# Swapping side chains on a minibinder against a minor capsid protein

A phenylalanine sits on a strand of our target, an aromatic ring with charged neighbors. The target is putative minor capsid protein 1 from Gutmannvirinae, and facing it is a helical minibinder of 86 residues.

Here is the target: MMKPIPKHLLIHTVQYAEYTGTSGGWGGTGGSYKPAVAYKQVRMEPSTKLLTDSTGNSVSAKAVLFIDMVNSDYNNNIPKEKSKITFEGITFIVGQVDYLYARTLHHLEVYLV

And here is our starting binder: GKLREMIDELEEKVKAGELEDAFWSAVMIARYYASSKEEVLKNPEGFRERMKKDHKELYPDDNPTEEELDEMTKLLVKVIKKYLSQ

Computed backbone of the complex, before any changes:
Amino acid sequence: MMKPIPKHLLIHTVQYAEYTGTSGGWGGTGGSYKPAVAYKQVRMEPSTKLLTDSTGNSVSAKAVLFIDMVNSDYNNNIPKEKSKITFEGITFIVGQVDYLYARTLHHLEVYLV
Amino acid sequence: GKLREMIDELEEKVKAGELEDAFWSAVMIARYYASSKEEVLKNPEGFRERMKKDHKELYPDDNPTEEELDEMTKLLVKVIKKYLSQ
């Protein structure tokens, strides 16, 4: 019932690199990522939301990314925690993905650290 | 400063009859301060205090007045209520 976020508010493009965790070894290397793909017609905004990691530690988000299920171009690929988002040359890590429902899933609010 | 700019932009959308745009701007502004539209409606004073505390983190060079904090809070409530009531 609620209308999609209007396209003219979805003015940003970001690069999304999905975390795979399938790096080539146990030797203390970080995770690996799929090649970056663009999320288009999305919206980046600042945020002060406090996120809690799996160990109970707090980290403050730096931004929130809005992805509209109808009007954004996200390649049918919902972002995963630990993945990278790059916007205007600055790389963030996906800390939390909030699913916002009307009757069905309406949009995502992706908190970045 | 920045909060005054945000107020003025939102008021211009309301004045122009762009209520849908104003609504989504209000939702996004609430998220600046880690708040939902429901929280803004149910506890506007709590939202105001969160905005007061956190605005410096987002915009270190901006020092909003108490009047500006009140204005933004009332404007967000007004826009959200009006859109949801139609």

Every structure and binding outcome here is predicted by computer, with nothing measured. We compare each variant with the reference, the best design so far.

## W to H at position 24, M to F at 28, Y to H at 59

After these swaps, the binder likely binds far more loosely, and it cannot be placed reliably. In the reference, binder helix 2 lays W24 against target M2, I5, P6, L9, H106 and H107, and M28 against target R43, E45 and F66. Binder loop residue Y59 only grazes target P46. Shrinking the tryptophan is a plausible culprit, though we cannot separate the swaps.

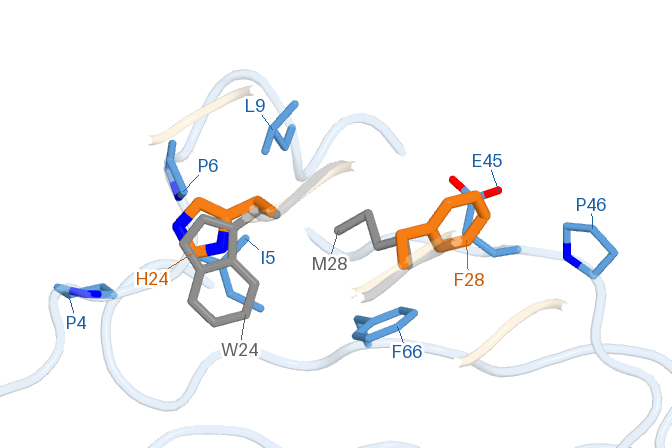
W to H at position 24 and M to F at 28 are overlaid on the earlier pose, old side chains gray and new orange, with target residues including I5, P6 and F66 blue. The close-ups each come from a single predicted structure, whose polar contacts are dashed; the description keeps to bonds found in a majority of the models.

## E to K at position 5

This variant is predicted to be a large step back. Binder E5, on helix 1, has no lasting target contact, and the lysine version finds no dependable pose. The contacts do not explain this loss.

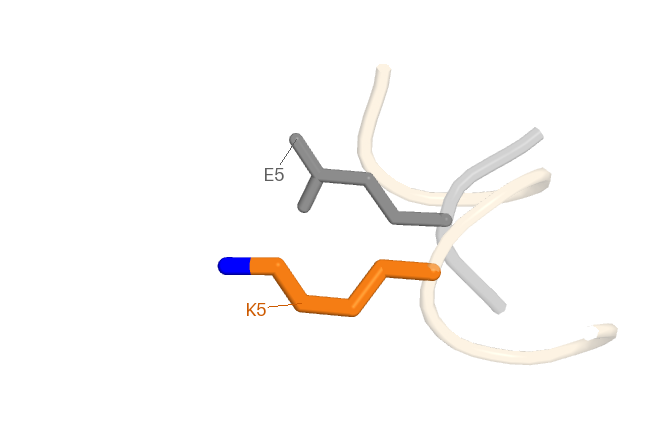
E to K at position 5 has no target residue near enough to draw.

## A to G at position 34

Relative to the reference, this swap greatly weakens the predicted association. Binder A34 rests against target K49 from a loop; with glycine, the placement becomes uncertain. Removing the methyl group may both cost packing and loosen the loop.

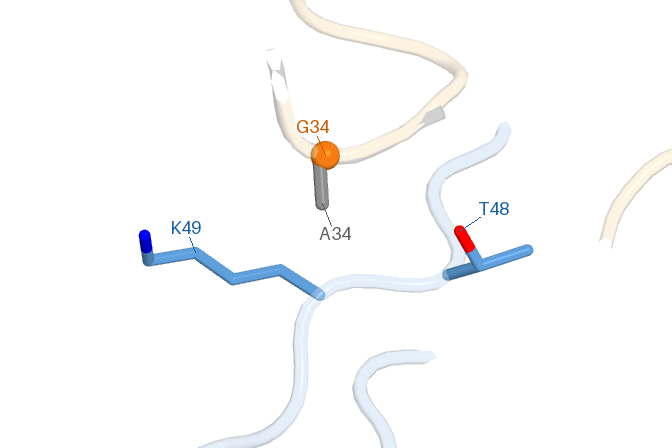
A to G at position 34 is overlaid on the earlier pose beside target T48 and K49.

## Y to R at position 32

Adding this swap should make binding much tighter. On helix 2, the tyrosine hydrogen-bonds to target E45, whereas arginine forms a salt bridge with it, keeping the packing on target P46 and backbone hydrogen bonds with target T48. The charge pair apparently outweighs the nearby positive charge of target R43 and two lost contacts: binder W24 with target L9, and binder R31's backbone hydrogen bond with target S47. This becomes our reference.

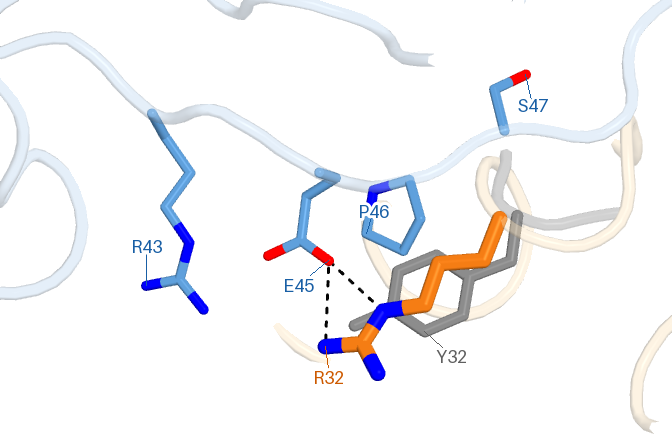
Y to R at position 32 appears with target R43, E45, P46 and S47.

## M to L at position 28

In this binder, leucine sharply reduces predicted binding. It meets target R43, E45 and F66 just as methionine does, but binder R32 loses a backbone hydrogen bond to target T48. Perhaps the branched side chain seats helix 2 differently.

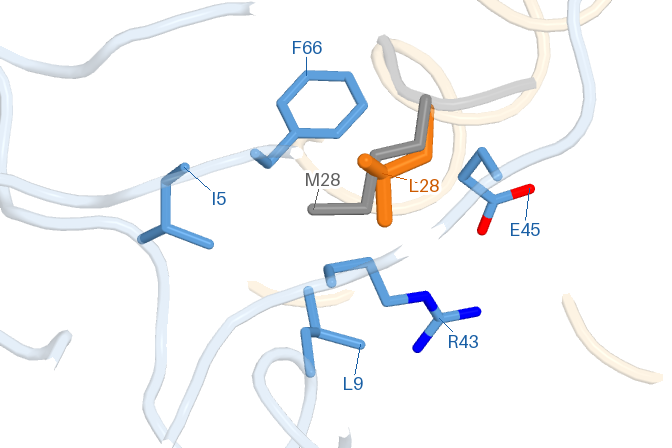
M to L at position 28 faces target R43, E45 and F66.

## W to M at position 24, R to L at 32, D to L at 54

With these swaps, the binder likely holds far more loosely, and no trustworthy pose emerges. We remove the broad tryptophan ring, the charge pairing with target E45, and the helix 4 carboxylate that hydrogen-bonds to target T48. Any of these could matter.

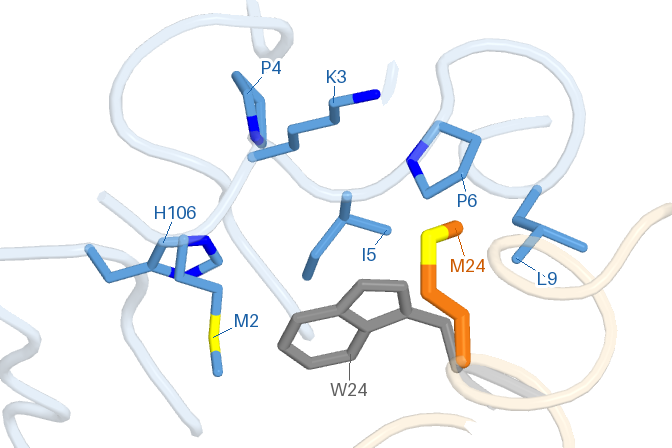
W to M at position 24 is overlaid on the earlier pose near target M2, I5, P6 and H106.

## L to R at position 58

Here the prediction falls far below the reference. Binder L58, on helix 4, leans on target T48, while the arginine variant has no reliable placement. A long, charged side chain may fit poorly where leucine offers nonpolar packing.

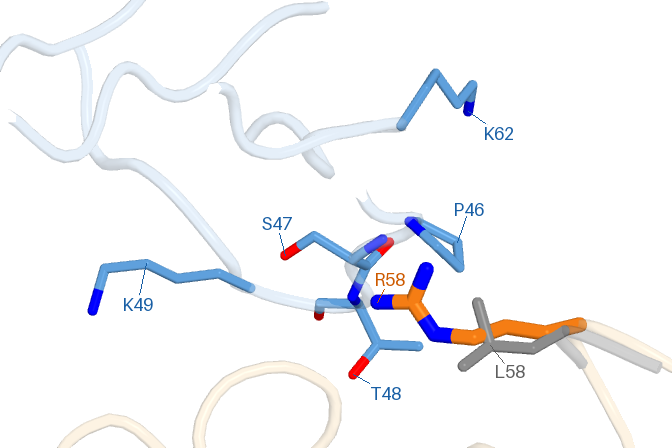
L to R at position 58 is overlaid on the earlier pose near target T48, K49 and K62.

## D to E at position 54

Compared with the reference, this swap weakens the modelled association. Both acids touch target T48, but only aspartate hydrogen-bonds to it. The extra methylene probably carries the carboxylate out of position.

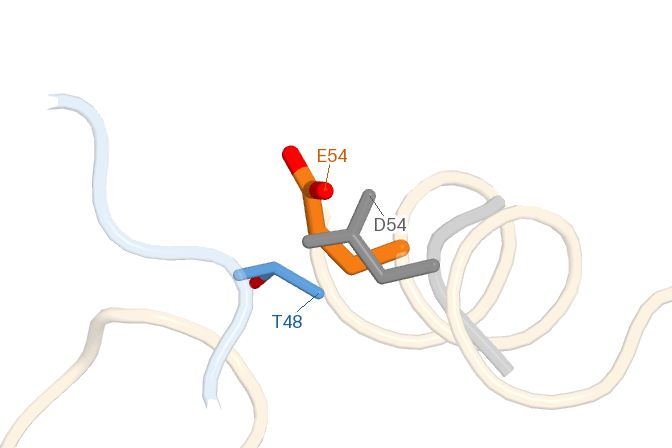
D to E at position 54 sits beside target T48.

## E to D at position 20, S to K at 25, R to H at 31

Together, these helix 2 swaps should make binding much weaker. In the reference, binder E20 contacts target K3 and P6, binder S25 brushes target L9, and binder R31 lies against target F66 while salt-bridging target E109. Histidine, shorter and mostly neutral, would struggle to keep that bridge, but with no credible pose and simultaneous swaps, the cause stays open.

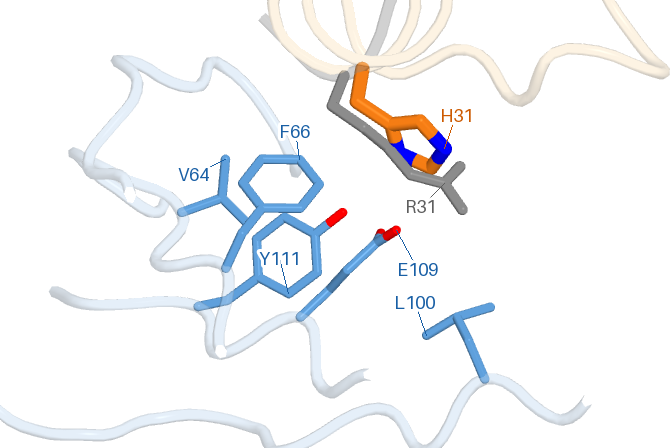
R to H at position 31 is overlaid on the earlier pose near target F66, E109 and Y111.

## R to V at position 31, D to Y at 54, L to D at 58

This combination greatly reduces predicted binding, and the binder docks differently. Its position 31 leaves target F66 and E109 for target H12, F87 and E88, with a backbone hydrogen bond to that histidine. Binder positions 54 and 58 let go of target T48. Disturbing both anchors may make the original pose untenable.

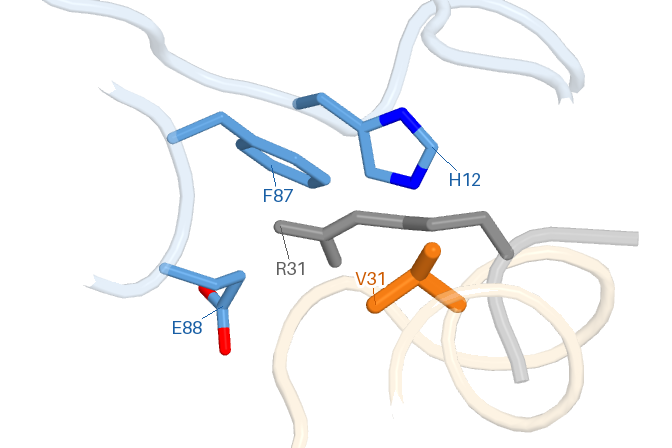
R to V at position 31 appears by target H12, F87 and E88, with the old binder overlaid on the new pose.

## A to G at position 34, alongside R32

After this swap, the binder likely binds far more loosely here too. Alanine's packing on target K49 gives way to glancing contact with target S47, T48 and K49. Binder R31 regains its backbone hydrogen bond to target S47, while binder R32 loses one to target T48. Again, the methyl group seems to steady this region.

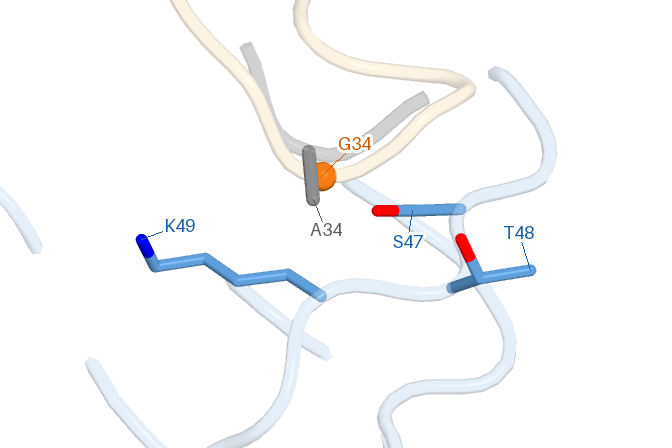
A to G at position 34 lies beside target S47, T48 and K49.

## K to R at position 13, E to D at 20, S to L at 25

This variant is a predicted improvement and becomes the reference. Binder position 20 trades packing on target K3 and P6 for a salt bridge with that lysine. Binder L25 only skims target L9 and R43, and position 13, on helix 1, loses its faint touch on target L9. The bridge is a tempting explanation, but no variant isolates it, and D20 also appears in an earlier losing combination.

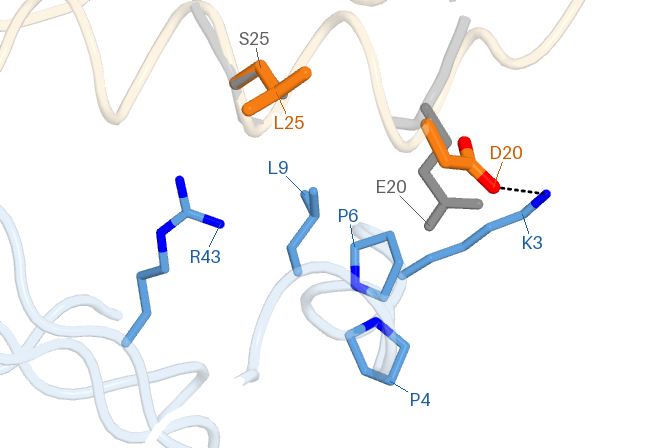
E to D at position 20 and S to L at 25 appear with target K3, P6, L9 and R43.

## F to H at position 23, M to F at 28, R to E at 31

Relative to the reference, these swaps leave the predicted association about the same, and they are not kept. Binder position 23 loses a marginal contact with target M2, while F28 keeps methionine's partners and adds target L9. Binder E31 still lies against target F66 and hydrogen-bonds to target Y111, but now faces target E109 with like charge. Gains and losses may cancel.

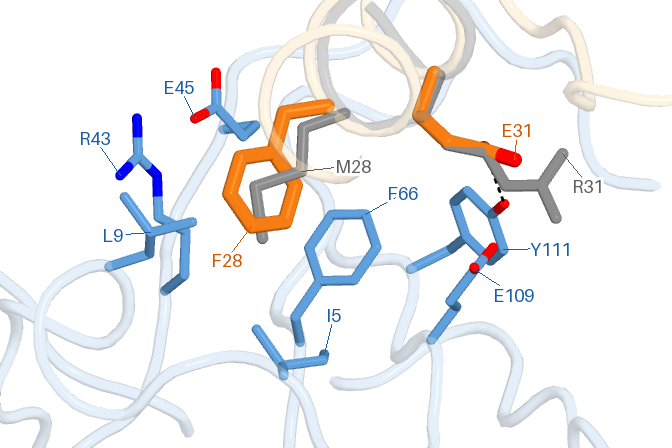
R to E at position 31 and M to F at 28 appear with target L9, F66, E109 and Y111.

## D to L at position 21

Adding this helix 2 swap should make little difference to binding. Leucine keeps contact with target P6 and H8 but gives up the hydrogen bond to the histidine. Both it and binder M28 pick up target L9, which may compensate. The reference stands.

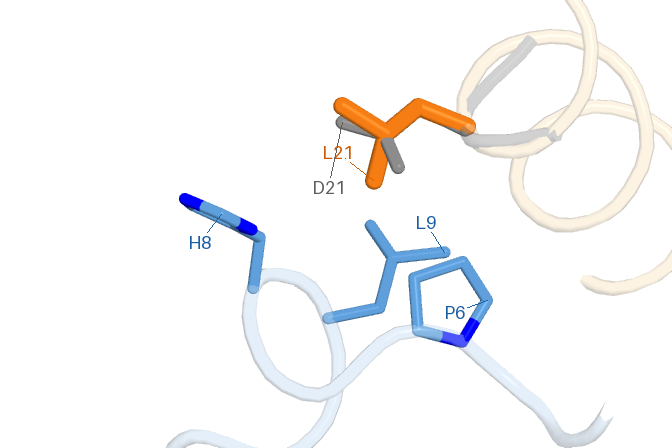
D to L at position 21 faces target P6, H8 and L9.

## E to T at position 57

In this binder, threonine is not expected to alter binding appreciably. Binder E57, on helix 4, only brushes target T48 and S60, and threonine brushes just the former, so there is probably little at stake. The glutamate stays.

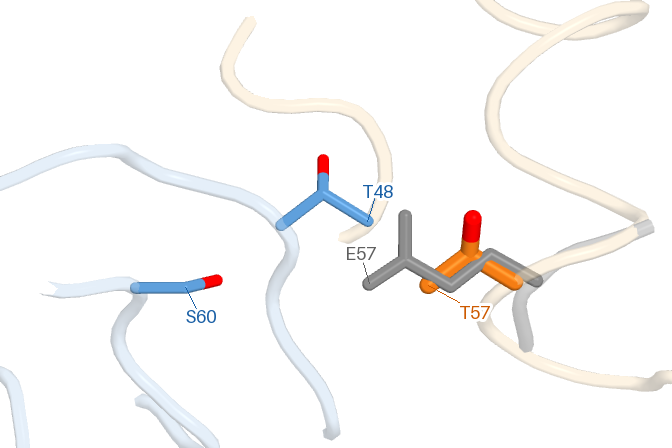
E to T at position 57 appears near target T48 and S60.

## R to Y at position 31, R to M at 32, L to Q at 58

After these swaps, the binder likely binds far more loosely, with no convincing pose. The arginines that pair with target E109 and E45 are gone, and a polar amide replaces the leucine against target T48. We cannot apportion the loss among them.

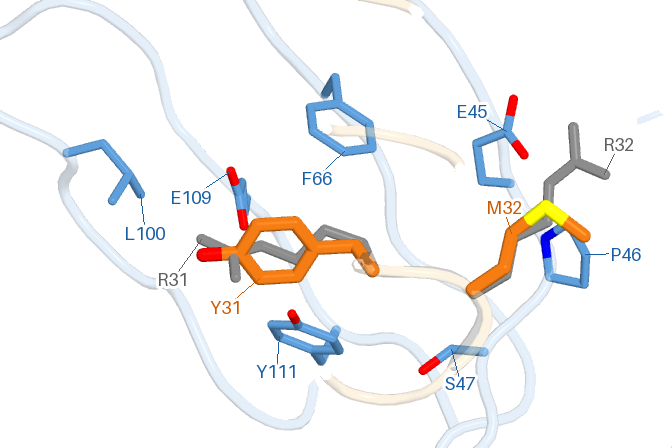
R to Y at position 31 and R to M at 32 are overlaid on the earlier pose near target E45, F66 and E109.

## What this target wants

Our best design carries Y to R at position 32, K to R at 13, E to D at 20 and S to L at 25. It is predicted to bind far better than the start, with a confidently modelled interface.

Here is its sequence: GKLREMIDELEERVKAGELDDAFWLAVMIARRYASSKEEVLKNPEGFRERMKKDHKELYPDDNPTEEELDEMTKLLVKVIKKYLSQ

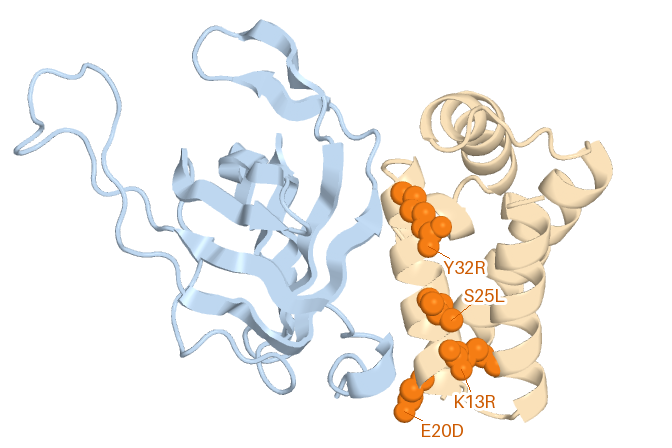
The final complex shows the target pale blue, the binder pale orange, and side chains changed from the start as orange spheres.

The predictions favor an interface carried by binder helix 2, most clearly with arginine at 32 pairing with target E45. They favor methionine over leucine at 28, against target F66, although phenylalanine is tolerated in one combination. Less directly, they support a broad aromatic at 24 over target I5 and P6, and aspartate at 20 beside target K3. Arginine at 31 suits target E109, though its bridge appears dispensable in one combination.

Around target T48 and K49, the predictions favor a short hydrogen-bonding acid at binder position 54, nonpolar leucine at 58 and alanine at 34. Binder positions 21 and 57 show some latitude. The single swaps they warn against are leucine at 28, glycine at 34, glutamate at 54, arginine at 58 and, despite its distance from the target, lysine at 5.